The target is a GatB/YqeY domain-containing protein from Actinomycetes. Its binding site is a mostly helical surface where leucines and alanines lie among many positively charged lysines and arginines.

Target sequence: MPVRQALRDDLKKALKERDKTATATIRSALAAIANAEAVPVPDDSQALPLGTVGLSSDVERRALDPEDVREILRAEAAERRTALAEYQRAGQQAMAERMRAELQVLARYVEPEEGRPS

The starting design is a 91-residue minibinder: SDDDEEISKELIQEIIEILEELLEAIEKNPKVNYDFAKEFLEIIAEIAKEYDEDLGELFRKYIYDPNIIESLKILIKFFSKKKKEKEEEED

This is the structural model for those sequences.
């Protein structure tokens, strides 16, 4: 899955470069992808024995193809475009600048497909 | 090249902050956030391995530990100690 791998590689680069905006954005993207894979199960078993919490068998998984991943990332971008518009209307320029920078990070993965050339 | 140097204390601090955020997320909803924490630990393990293979193995040990909350606490304490060791070396 080239988009997820690109996110992983870019997270490592962002951490090394101390790029906090890219780090936070890519972290959120990977979390959204992981959460989409981890479909919650009914909550009958919250009283699990100590040491079994968080086993992957406790959460149904959904296989994601490249289109699923792009849809998740588009949703992440849409939330930020909404927040950007709100910050702009409120005159909060620092938060608006942050949202613009995060949107530029996400755009790398949503529109340009680096592995697309044949 | 600086690629062979030990992990910087600034990067150690960023790892600690991420581990603390993962711990909080897991404590709120462990069933949903377990796979997120595991994926992040794998990414951090890949970074750590570039600096020290023993660090990479440490992360792998705790990624497969079913008690993810305790594993995160152990990793946070480990990197906090490593950061202090780096600060002492710069004195």
């Amino acid at each position: 899955m080239p988009v997820r791998q690109a996110l992983r590689d870019d997270l490592k680069k962002a951490l090394k470069e101390r790029d906090k905006t890219a780090t936070a954005t890519i972290r959120s993207a990977l979390a959204a992808i992981a959460n989409a894979e981890a479909v919650p199960v009914p909550d009958d078993s919250q009283a699990l024995p100590l040491g079994t919490v968080g086993l992957s068998s406790d959460v149904e998984r959904r296989a994601l193809d490249p289109e699923d991943v792009r849809e998740i990332l588009r949703a992440e971008a849409a939330e930020r475009r909404t927040a950007l518009a709100e910050y702009q209307r409120a005159g909060q320029q620092a938060m608006a600048e942050r949202m613009r920078a995060e949107l530029q990070v996400l755009a790398r993965y949503v529109e340009p497909e680096e592995g697309r050339p044949s | 090249s600086d690629d062979d140097e030990e992990i910087s204390k600034e990067l150690i601090q960023e790892i600690i902050e991420i581990l603390e955020e993962l711990l909080e997320a897991i404590e709120k909803n462990p069933k949903v956030n377990y796979d997120f924490a595991k994926e992040f630990l794998e990414i951090i393990a890949e970074i750590a391995k570039e600096y020290d293979e023993d660090l990479g193995e440490l992360f792998r040990k705790y990624i497969y530990d079913p008690n993810i909350i305790e594993s995160l606490k152990i990793l946070i304490k480990f990197f906090s100690k490593k950061k202090k060791e780096k600060e002492e070396e710069e004195d």

All structures and binding outcomes here are computer predictions, based on a model's assessment of the interface rather than on measurement. Each mutant is made from the best design so far, called the reference, and compared with it.

## E10P

Q: What does E10P, a proline in the binder's first helix, do?

A: Predicted affinity stays about the same, so the starting design remains the reference. Proline packs against target Arg18, as the glutamate did. Binder Glu14 gains a salt bridge to target Lys20, without evident net benefit.

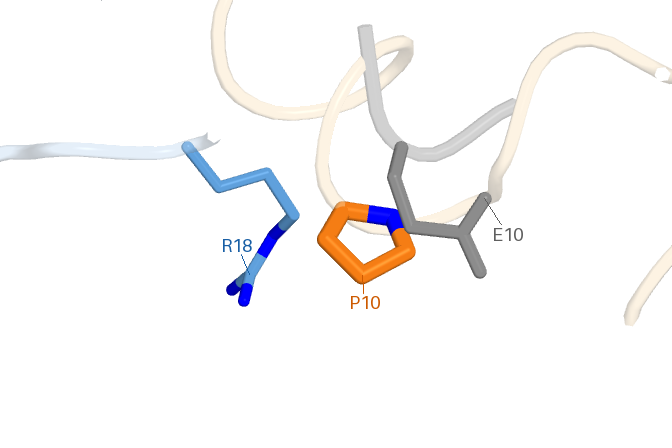
E10P beside target Arg18, with the old side chain gray, the new one orange and the target residue blue. In every panel, a dashed line is a polar contact in that particular model; the text follows the consensus of the predictions, so the two can differ.

## E21Q

Q: How does E21Q, which removes a charge from the first helix, fare?

A: The mutant is predicted to bind about as well and is not kept. Binder Glu21 forms a salt bridge with target Arg27, but the mutant's structure is too uncertain to say what glutamine does.

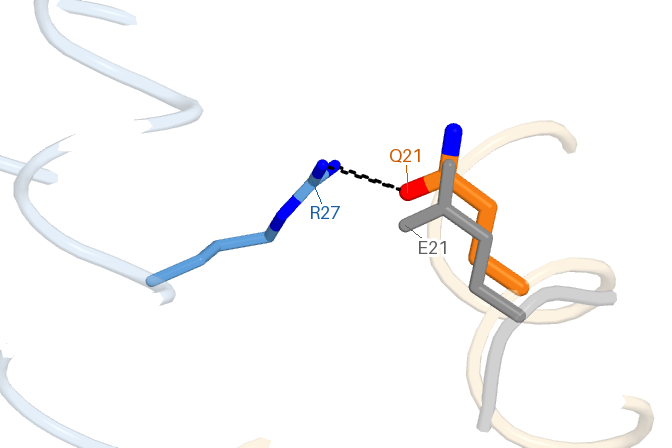
E21Q with target Arg27.

## E21K

Q: What if E21K reverses that charge?

A: Little difference in binding is expected, and the reference stands. The salt bridge gives way to a positive charge near target Arg27. The binder also shifts and its Val32 packs against target Asn35, which may offset the repulsion.

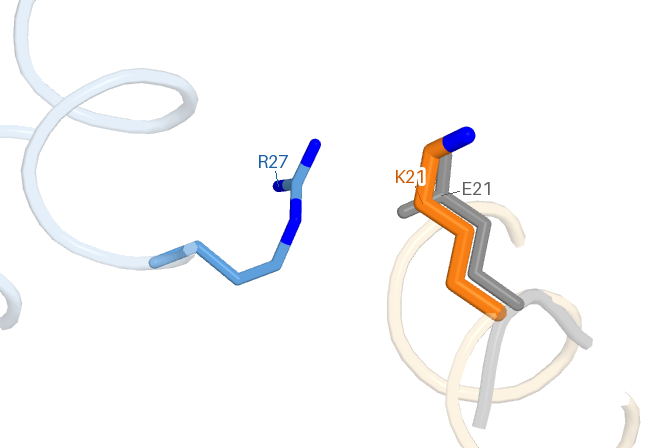
E21K with target Arg27.

## I43K

Q: What follows from I43K, in the second helix?

A: Predicted affinity decreases, and the change is dropped. Binder Ile43 rests against target Arg8, Leu11 and Lys12. The mutant cannot be placed reliably, but a likely explanation is that lysine sacrifices hydrophobic packing while bringing a positive charge between positive neighbours.

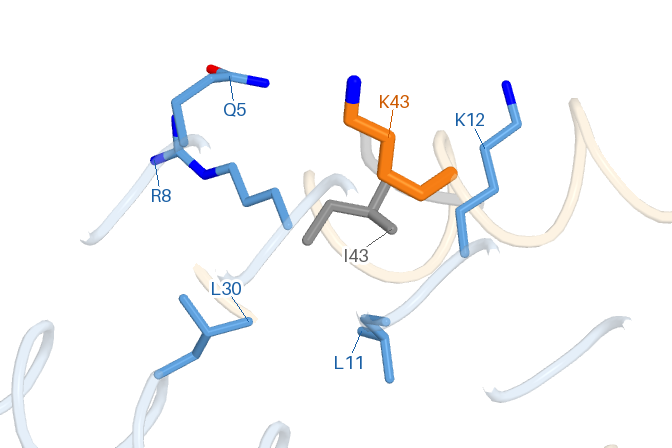
I43K among target Arg8, Leu11 and Lys12.

## E42L

Q: Does E42L, one position earlier, alter binding?

A: It is expected neither to help nor to hurt, and is set aside. The glutamate's salt bridge to target Arg8 disappears, and leucine finds no lasting partner. The binder shifts and its Val32 meets target Asn35, possibly compensating.

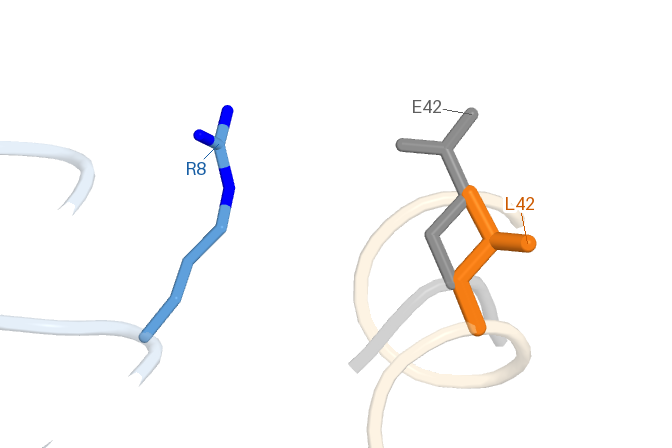
E42L with target Arg8.

## K31Y

Q: What happens when K31Y puts an aromatic ring in the second helix?

A: Predicted affinity holds level, so lysine stays. A salt bridge to target Asp43 is exchanged for packing against target Leu48 and Val59, while binder Val32 gains contact with target Asn35. The trade appears roughly even.

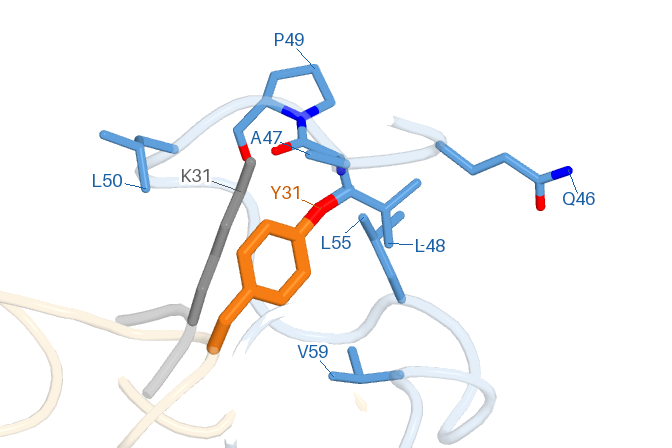
K31Y near target Leu48, Leu50 and Val59.

## N67D

Q: What does N67D, adding a negative charge to a binder loop, do?

A: Modelled binding is similar, and the reference is retained. Although the binder shifts, neither side chain holds a steady contact with the target, which may explain the indifference.

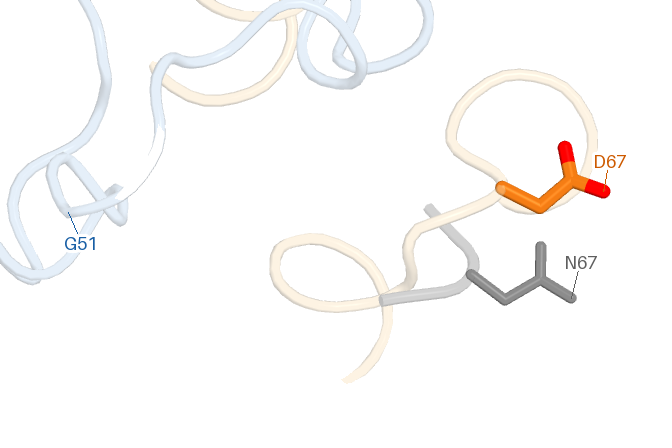
N67D with target Gly51.

## E21T

Q: Back in the first helix, how does E21T fare?

A: The mutant is predicted to bind comparably and is not adopted. Threonine packs against target Arg27 in place of the salt bridge. Binder Lys31 gains a backbone hydrogen bond to target Arg61, and binder Val32 packs against target Ala38. Together, the mutants at position 21 suggest that its salt bridge is dispensable.

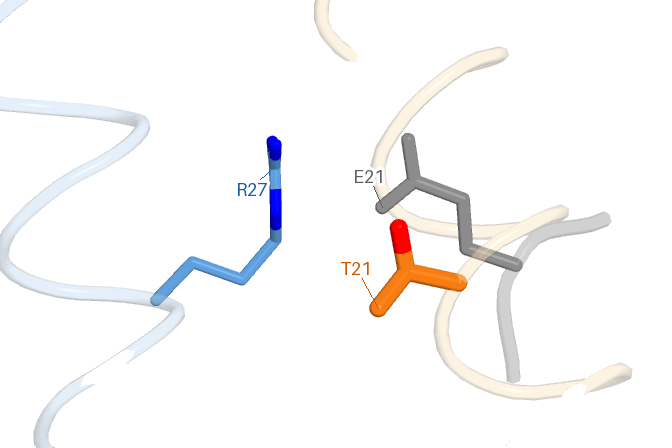
E21T with target Arg27.

## V32T

Q: What comes of V32T, a polar side chain of similar shape in the second helix?

A: Predicted affinity hardly moves, and valine stays. Valine grazes target Asn35, Ala38 and Val59; threonine grazes target Ala34, Asn35 and Ala38. The binder shifts and its Leu11 loses packing against target Leu15, apparently at little cost.

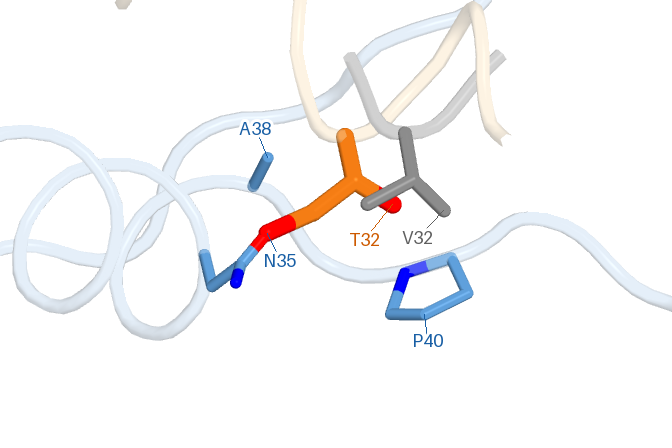
V32T near target Asn35, Ala38 and Pro40.

## E14D

Q: What happens when E14D shortens an acidic side chain in the first helix?

A: Predicted affinity increases, and this mutant becomes the reference. Glutamate only brushes target Leu15, Arg18, Lys20 and Thr23, whereas aspartate forms salt bridges with Arg18 and Lys20. The shorter side chain probably holds its charge where both can reach it. Binder Val32 also packs against target Asn35, but that contact has appeared in neutral mutants too.

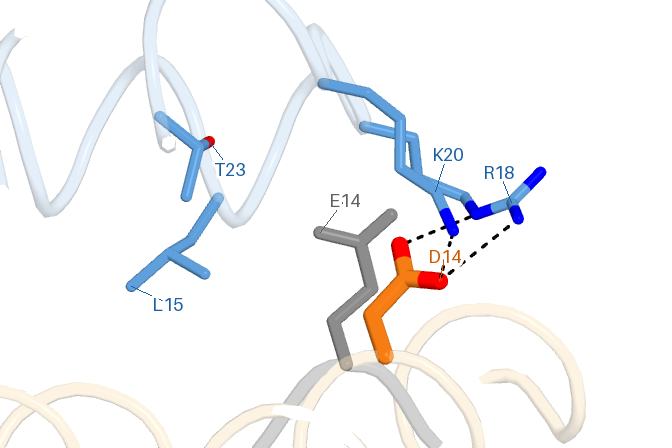
E14D among target Leu15, Arg18, Lys20 and Thr23.

## F40L

Q: How does F40L, removing a ring from the second helix, fare?

A: The mutant is predicted to bind more tightly, so F40L joins E14D in the reference. Phenylalanine packs against target Leu11 and Arg27, which leucine touches only lightly. These contacts do not explain the gain, though a smaller hydrophobic side chain may be easier to accommodate.

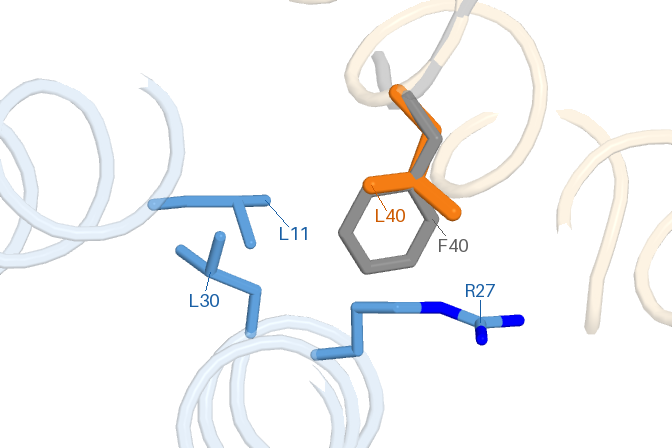
F40L beside target Leu11, Arg27 and Leu30.

## I47V

Q: Does I47V, trimming a carbon farther along that helix, matter?

A: It is expected to help binding and is carried forward with E14D and F40L. Valine packs against target Lys12, Leu15 and Lys16, just as isoleucine did, while binder Asp14 gains packing against target Lys20. Less bulk may let the surfaces settle together better.

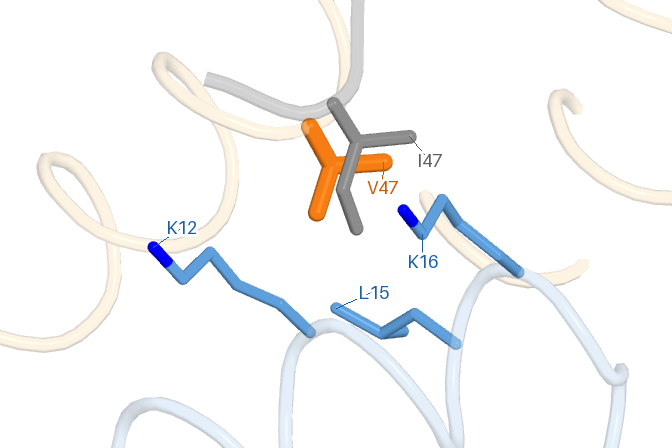
I47V beside target Lys12, Leu15 and Lys16.

## K31G

Q: What if K31G removes a second-helix side chain altogether?

A: Predicted affinity is essentially unchanged, and the reference stands. In this reference, binder Lys31 has no persistent target contact, and glycine makes none. Binder Asp14 loses its packing against target Lys20, so that contact alone may not explain the effect of I47V.

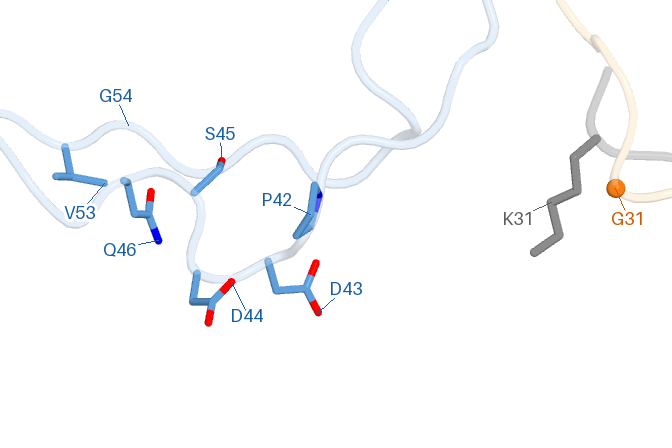
K31G near target Asp43, Asp44 and Gly54.

## E5D

Q: What does E5D, shortening an acid near the binder's N-terminus, do?

A: It is predicted to be neutral for binding and is left out. Neither residue engages the target steadily from this loop, so the difference in reach probably has nothing to act on.

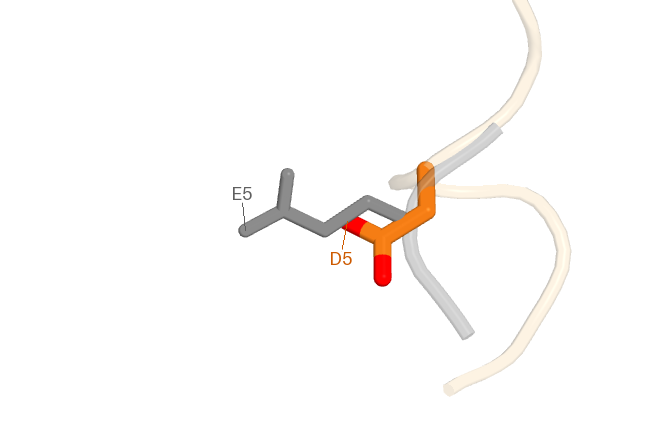
E5D, with no target residue close enough to draw.

## E50D

Q: How does the same swap fare in the second helix, as E50D?

A: Computed affinity remains similar, and glutamate stays. Either acid packs against target Lys16 and forms a salt bridge with it. The flexible lysine can presumably accommodate both lengths.

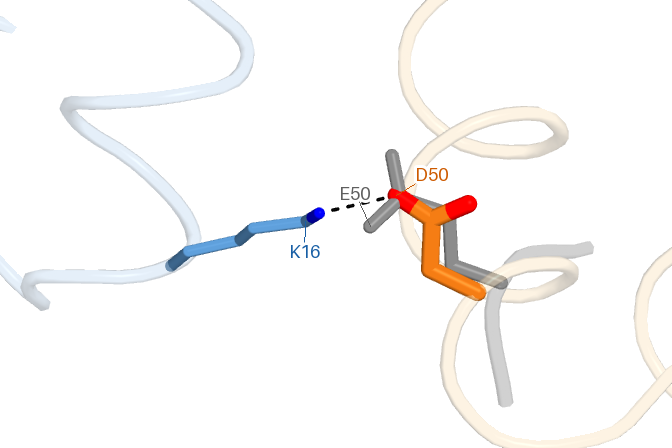
E50D with target Lys16.

## D35N

Q: What follows when D35N neutralises an acid in the second helix?

A: Binding is expected to stay much the same, so the change is not kept. Both residues merely skim target Arg61, suggesting that the charge contributes little here.

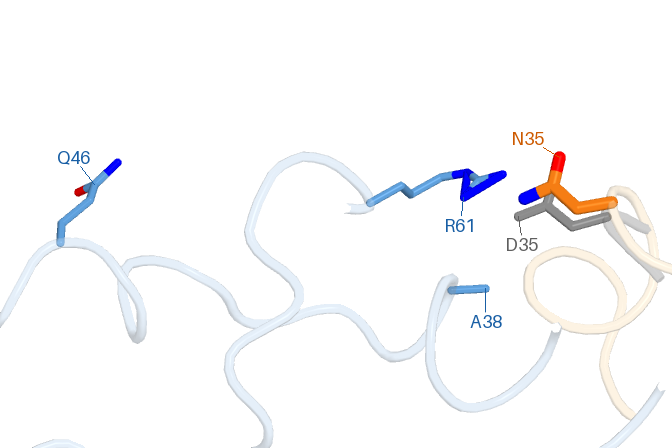
D35N near target Ala38, Gln46 and Arg61.

## A25Q

Q: What does A25Q, a longer polar side chain in the first helix, bring?

A: Predicted affinity is about level, and alanine is retained. Neither residue makes a lasting target contact. Packing between binder Asp14 and target Lys20 is lost, again without a clear penalty.

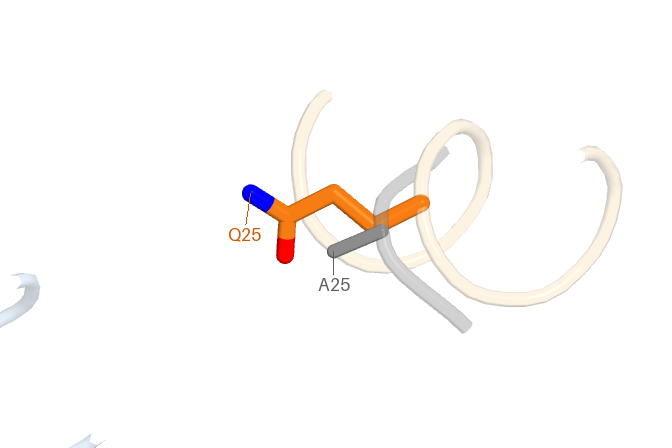
A25Q, with no target residue near enough to show.

## The final design

The best design carries E14D/F40L/I47V. It is predicted to bind far more tightly than the start, and its interface is modelled with confidence.

Final sequence: SDDDEEISKELIQDIIEILEELLEAIEKNPKVNYDFAKELLEIIAEVAKEYDEDLGELFRKYIYDPNIIESLKILIKFFSKKKKEKEEEED

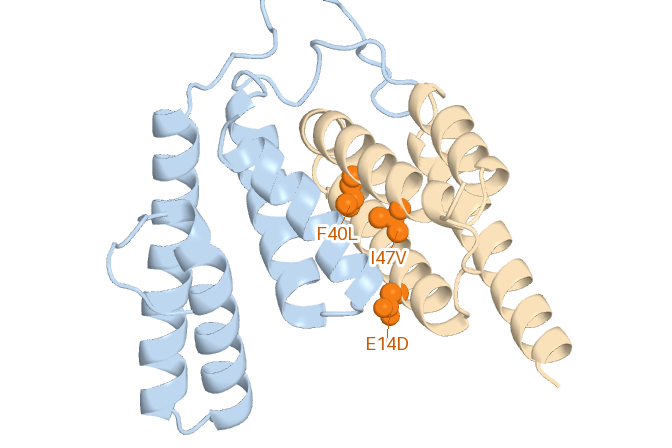
The final complex, with the target pale blue, the binder pale orange and the side chains of E14D/F40L/I47V as orange spheres.

## What this target wants

The predictions favor a hydrophobic stripe along the binder's second helix. Binder Phe36 covers target Leu30, Ala31 and Ala34, and binder Leu40 rests against target Arg27 in the final model. Binder Ile43 meets target Arg8, Leu11 and Lys12, while binder Val47 meets target Lys12, Leu15 and Lys16. Arginine and lysine have long carbon stems, so even this charged surface offers nonpolar packing. Modest size is preferred at positions 40 and 47: leucine over phenylalanine, and valine over isoleucine.

Around the stripe, the predictions favor well-placed acids, above all binder Asp14 pairing with target Arg18 and Lys20. Binder Glu17 also pairs with target Lys20, and binder Glu39 with target Arg4 and Arg8, though neither acid is tested by mutation. Position 50 accepts either acid opposite target Lys16, and position 21 tolerates losing its charge.

The predictions argue against lysine at position 43, and probably against positive charge within the stripe generally. They offer little reason to change positions that seldom reach the target.